# Tuning a minibinder against a polymerase beta nucleotidyltransferase domain

The target is a polymerase beta nucleotidyltransferase domain-containing protein from Bacillota.

Target sequence: MESREALQQIKDIVLSSMASHDVQIYLFGSWARGEQKQSSDVDIAIEGKQNMASSICMLREKLEESNVPYRVDLVDMQFASKILLQKIRQEGILWKKYKNA

Starting binder sequence: SLNETKQLLIELMKTDYELFVKQVEKLIEETKEDAPALVSNMVRIMMAEGLPDEAYEFIKVVSKFLPNDKIIKRLLRRVERRIRRR

Folding the sequences together gives this model.
Amino acid sequence: MESREALQQIKDIVLSSMASHDVQIYLFGSWARGEQKQSSDVDIAIEGKQNMASSICMLREKLEESNVPYRVDLVDMQFASKILLQKIRQEGILWKKYKNA
Amino acid sequence: SLNETKQLLIELMKTDYELFVKQVEKLIEETKEDAPALVSNMVRIMMAEGLPDEAYEFIKVVSKFLPNDKIIKRLLRRVERRIRRR
Repeated sequence: MESREALQQIKDIVLSSMASHDVQIYLFGSWARGEQKQSSDVDIAIEGKQNMASSICMLREKLEESNVPYRVDLVDMQFASKILLQKIRQEGILWKKYKNA
Repeated sequence: SLNETKQLLIELMKTDYELFVKQVEKLIEETKEDAPALVSNMVRIMMAEGLPDEAYEFIKVVSKFLPNDKIIKRLLRRVERRIRRR
């Protein structure tokens, strides 16, 4: 599976799993910067105001059961330091917006 | 806040290890069935923040309190592999 196809499959899984949630979702890290290597994890950040622990756990399991050839790191932005928040917002590629954003 | 809890644990592992361990135990007891998901979120954030040694120490201590949890076992191995590949 080519890297662009794999990234699109990951995006589809993430968006379908989070479709009912009012969240913002970003691709960040090396894949967002275009600096990814074969061993690079796909870094995805989820921003929301609700408790997302169970939803993110289920999404991680769905990604692990998929045939995507990359490890996916999901981060809940509610745990993030100010520095990491700034990095995600500055370099991140927006995959999903809040409903009225 | 969840970030503040994370920062406190990081500080304690460096300054008062016995209290760090007690605070980890308390966190697990208070969050009960949600503990594995909460811990996974904290560990992955620590990794994303460039704190892999802190993430490793945290997950090692959690694994002592939750030795049979599949999520925690898998997370421990993931962090160990990341540490070894540095």

All structures and outcomes here are computed from models of the binding interface, not measured.

## R to Q at position 44

Q: Binder R44, on helix 3, rests against the target's R60, another positive charge. What does neutral glutamine do?

A: Predicted affinity is about unchanged, so the start remains the working design. Q44 touches target D73 instead of R60. Removing the repulsion is apparently not enough.

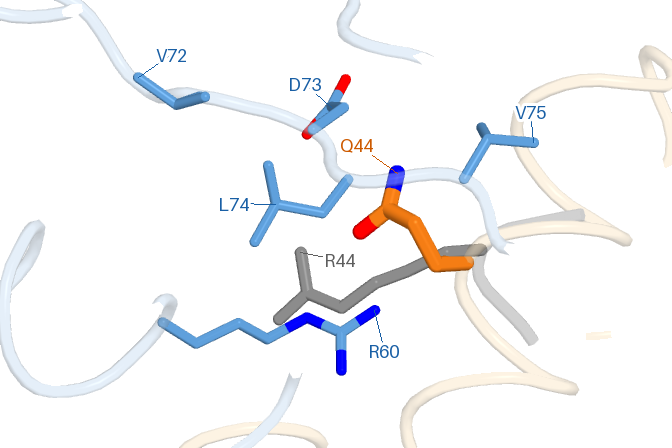
R to Q at position 44 near target R60 and D73, with the old side chain gray, the new orange and target residues blue. These views use one predicted model apiece and draw its polar contacts as dashes; the discussion ignores those that don't recur across predictions.

## S to Y at position 40

Q: On helix 3, S40 hydrogen-bonds to target R60. How does tyrosine compare?

A: The mutant scores far below the working design. Y40 lies against R60, but binder positions 40 and 41 both lose their hydrogen bonds to it, perhaps because the ring crowds them.

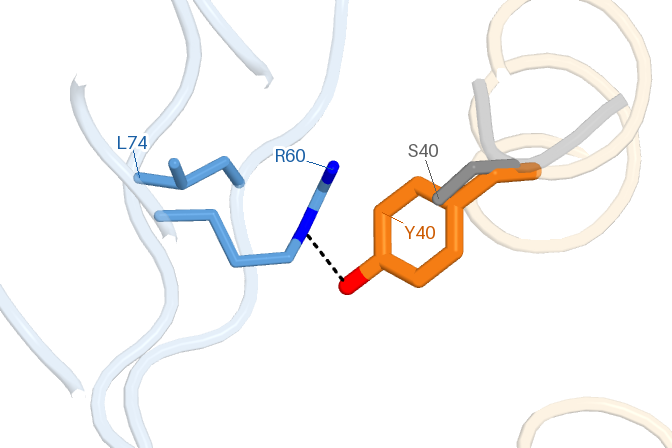
S to Y at position 40, with target R60 and L74.

## R to Y at position 44

Q: What if R44, beside target R60, becomes tyrosine?

A: Predicted affinity increases greatly, and this becomes the working design. Y44 contacts both target R60 and D73, while binder A37 gains target C57. An uncharged ring probably offers R60 a broad surface without repelling it.

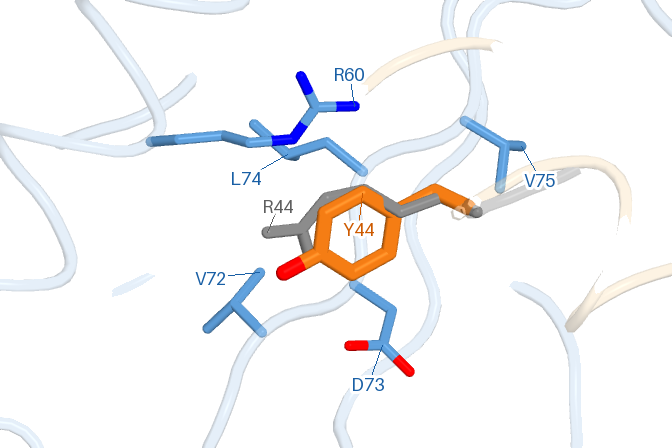
R to Y at position 44, with target R60 and D73.

## Y to K at position 44

Q: Y44 now spans target R60 and D73. What happens with lysine?

A: This is expected to be a much weaker binder, and the model cannot place it reliably. Its contacts are therefore unknown, though losing the ring and restoring positive charge near R60 are plausible causes.

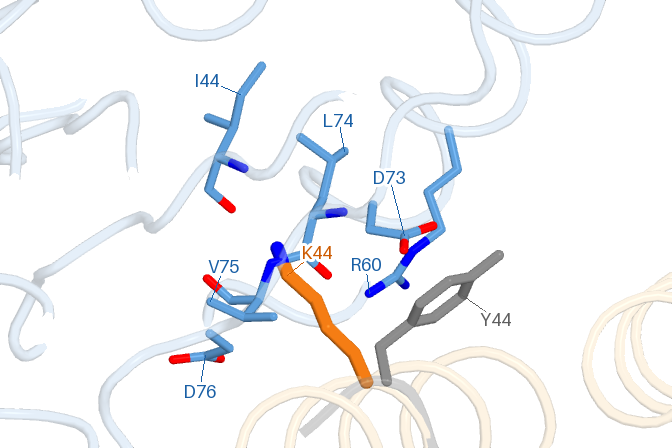
Y to K at position 44, overlaid on the earlier pose near target R60 and D73.

## E to L at position 49, R to E at position 81

Q: E49 on helix 3 hydrogen-bonds to the backbone and side chain of target S81 and touches L84. R81 on helix 5 meets target R71. How do leucine and glutamate fare?

A: The pair is predicted to be very damaging. E81 forms a salt bridge with R71, but L49 keeps only L84, and binder K6 loses its bond to target F79. The lost hydrogen bonds may outweigh the new bridge.

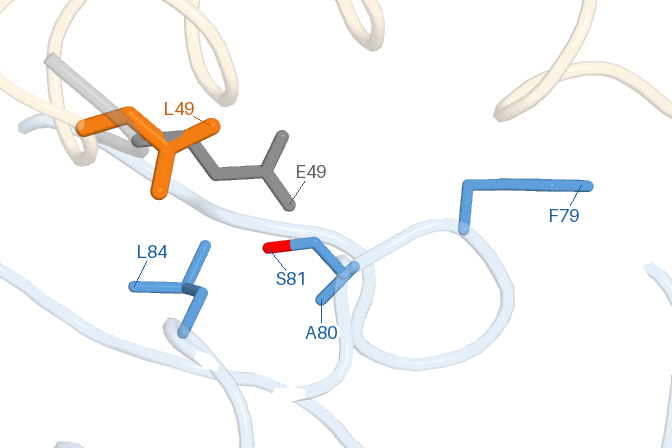
E to L at position 49, with target S81 and L84.

## K to M at position 6, A to W at position 37

Q: K6 on helix 1 hydrogen-bonds to the backbone of target F79, and A37 on helix 3 touches target A53 and C57. What do methionine and tryptophan bring?

A: Predicted affinity decreases sharply. W37 adds target S54, but M6 only grazes F79, and binder N3, L38 and N41 lose contact with it. A loosened hold on F79 is the likely cost, though neither mutation is isolated.

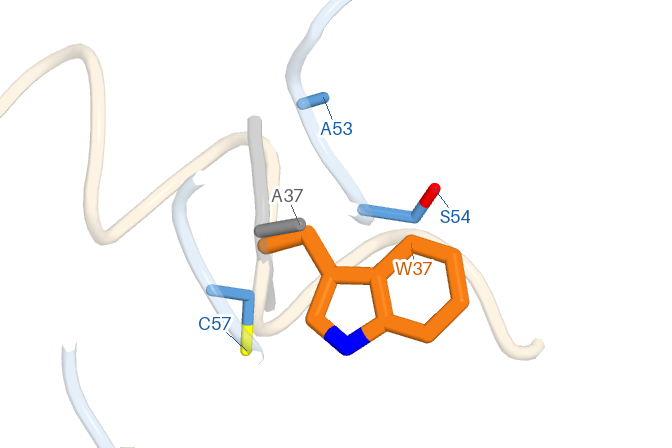
A to W at position 37, with target A53, S54 and C57.

## A to E at position 37, M to W at position 42

Q: Along helix 3, A37 meets target A53 and C57, and M42 meets target F79. What if they become glutamate and tryptophan?

A: The mutant scores far below the working design. E37 adds target S54 and W42 still touches F79, so the contacts do not explain the drop.

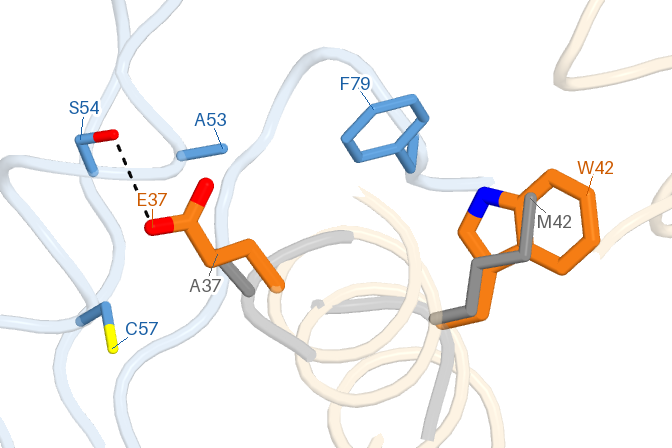
A to E at position 37 and M to W at position 42, with target A53, S54, C57 and F79.

## N to Y at position 3, I to W at position 71

Q: N3 on helix 1 contacts target F79, while I71 on helix 5 skims target C57 and E61. How do aromatic replacements fare?

A: A weaker binder is expected. Y3 reaches target F79, A80 and S81, and W71 leans on E61, while binder R74 loses target E64. The cause is unclear, but added contact need not help.

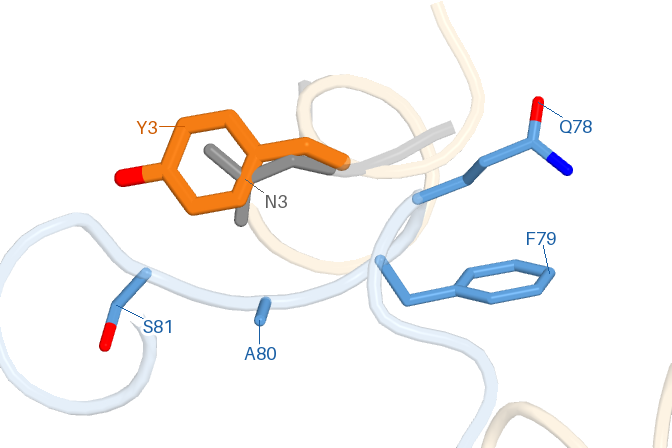
N to Y at position 3, with target F79, A80 and S81.

## R to K at position 78

Q: R78 on helix 5 lies against target R71 and forms a salt bridge with D73. What does lysine change?

A: Predicted affinity decreases. K78 pairs with target E64 instead, suggesting that arginine's reach toward D73 matters beyond its charge.

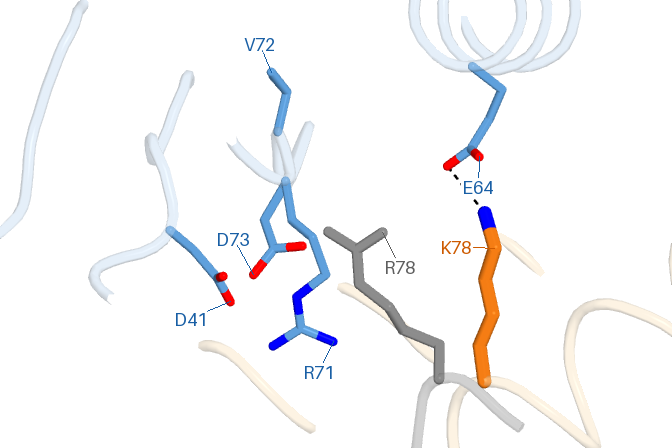
R to K at position 78, with target E64, R71 and D73.

## A to R at position 48

Q: A48 on helix 3 just brushes target V75 and L84. What does a long, charged arginine do?

A: It is predicted to be damaging. R48 touches target F28 and forms salt bridges with D43 and D73, but sits near target K87, and binder Y44 loses D73. Repulsion and competition may outweigh the gains.

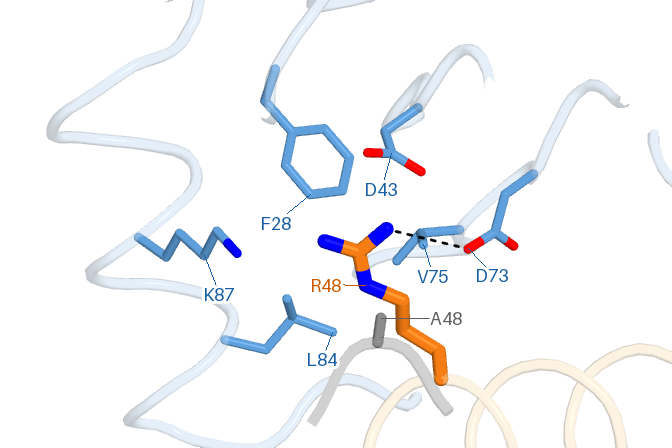
A to R at position 48, with target F28, D43, D73 and K87.

## K to H at position 6, Y to Q at position 44

Q: K6 bonds to the backbone of target F79, and Y44 covers target R60 and D73. How do histidine and glutamine compare?

A: Together they score far below the working design. H6 hardly reaches F79, Q44 keeps only D73, and binder I45 loses target V75 and L84. The earlier glutamine mutant suggests that losing tyrosine explains at least part of this.

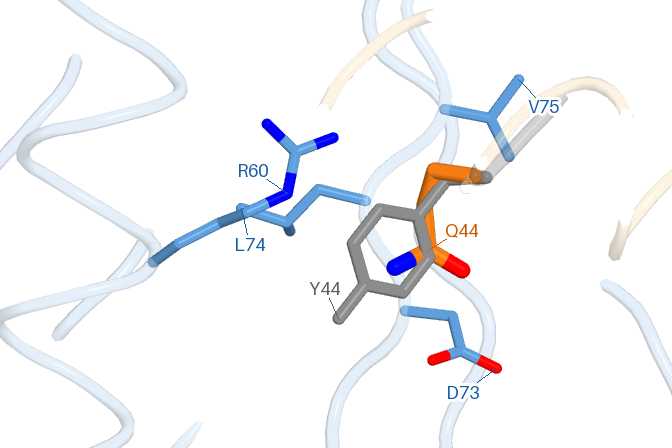
Y to Q at position 44, with target R60 and D73.

## I to R at position 45

Q: I45 on helix 3 nestles among target V75, F79, A80 and L84. What happens with arginine?

A: Predicted affinity decreases steeply. R45 trades that patch for a salt bridge with target D73, and the binder shifts position. The nonpolar site probably accommodates a charge poorly.

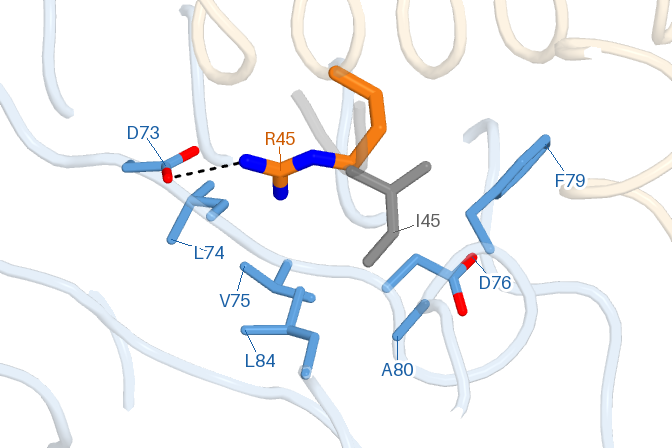
I to R at position 45, with target D73, V75, F79, A80 and L84.

## R to K at position 74

Q: R74 on helix 5 forms a salt bridge with target E61 and touches E64. How does lysine fare?

A: It is predicted to be tolerated, with little change, and the working design keeps R74. K74 pairs with E64, so either glutamate seems an adequate partner.

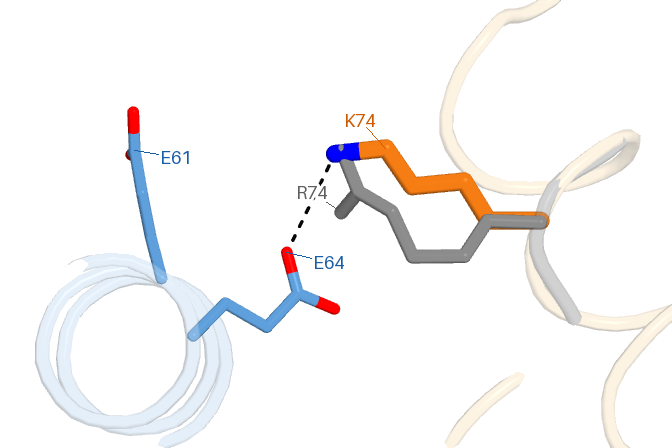
R to K at position 74, with target E61 and E64.

## R to L at position 74, R to A at position 82

Q: On helix 5, R74 pairs with target E61, and R82 with target D41 and D73. What if they become leucine and alanine?

A: The mutant is expected to be a far weaker binder. Neither new residue keeps consistent contact with the target. The lost salt bridges are the likely reason, though each position's share is unknown.

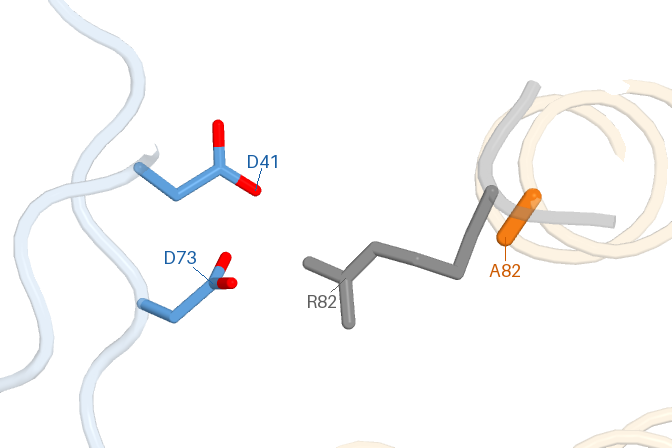
R to A at position 82, with target D41 and D73.

## L to M at position 2, L to V at position 38

Q: L2 on helix 1 touches target Q78 and F79, and L38 on helix 3 also meets F79. What do methionine and valine do?

A: The pair is predicted to be advantageous and joins the working design. Both residues still contact F79, while M2 lacks the Q78 contact and binder N3 loses F79. A better fit around the ring is possible, but the contacts show no clear reason.

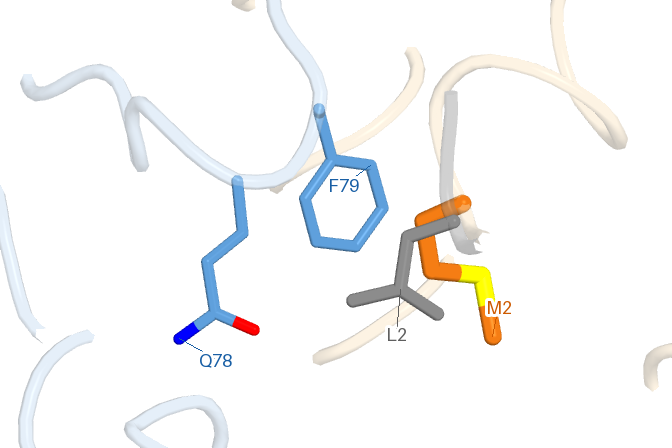
L to M at position 2, with target Q78 and F79.

## N to E at position 41, R to H at position 78

Q: N41 on helix 3 hydrogen-bonds to target R60 and touches D76 and F79. Binder R78 now pairs with target D41 and D73. How do glutamate and histidine compare?

A: Predicted affinity decreases greatly. E41 gains a salt bridge to R60 but sits near the negative D76, while H78 trades its salt bridges for hydrogen bonds to target R71 and D73. Either change could be responsible.

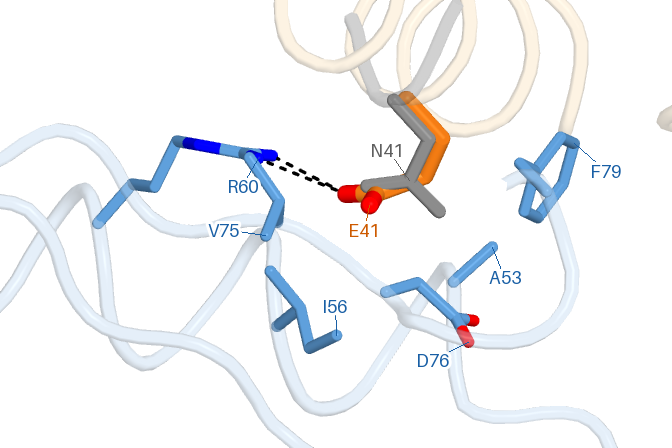
N to E at position 41, with target R60, D76 and F79.

## Y to W at position 44, E to D at position 49

Q: Y44 contacts target R60 and D73, and E49 holds target S81 and L84. What follows from a larger ring and a shorter acid?

A: The mutant scores far below the working design. W44 loses R60, and D49 keeps the S81 side-chain bond but loses the backbone bond and L84. Exact shape and reach probably matter at one or both positions.

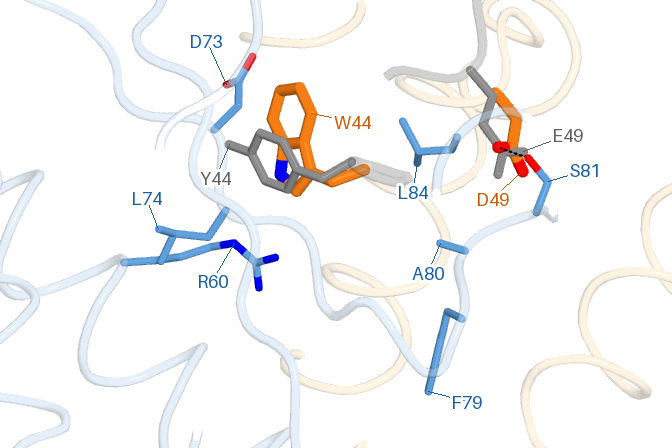
Y to W at position 44 and E to D at position 49, with target R60, D73, S81 and L84.

## What this target wants from a binder

The best design carries R to Y at position 44, L to M at position 2 and L to V at position 38. It is expected to be a much stronger binder than the start, and its interface is modelled with confidence.

Final sequence: SMNETKQLLIELMKTDYELFVKQVEKLIEETKEDAPAVVSNMVYIMMAEGLPDEAYEFIKVVSKFLPNDKIIKRLLRRVERRIRRR

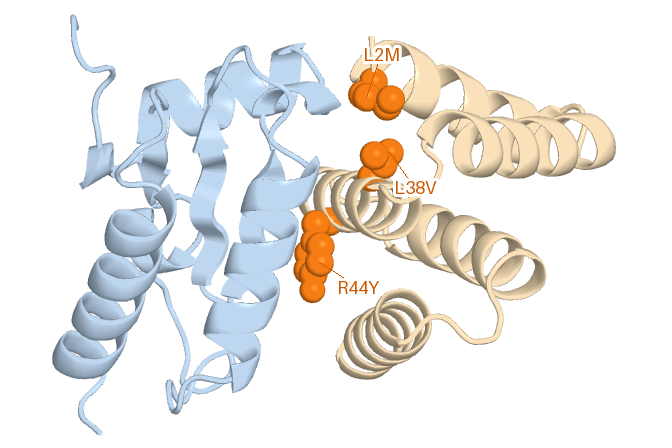
The final complex, with the target pale blue, the binder pale orange and side chains that differ from the start as orange spheres.

The predictions favor nonpolar side chains around target F79, supplied by binder M2, V38, M42 and I45, and tyrosine at position 44 against target R60 and D73. They also appear to favor hydrogen bonds from binder K6, N41 and E49 to the target's F79 backbone, R60 and S81, respectively, though this evidence comes mostly from paired mutations. On helix 5, they favor positive charges facing the target's acidic residues: arginine at 78, probably arginine at 82, and arginine or lysine at 74.

They disfavor positive charge at binder positions 44, 45 and 48, a bulky ring at 40, and new contacts that come at the expense of the hold on target F79.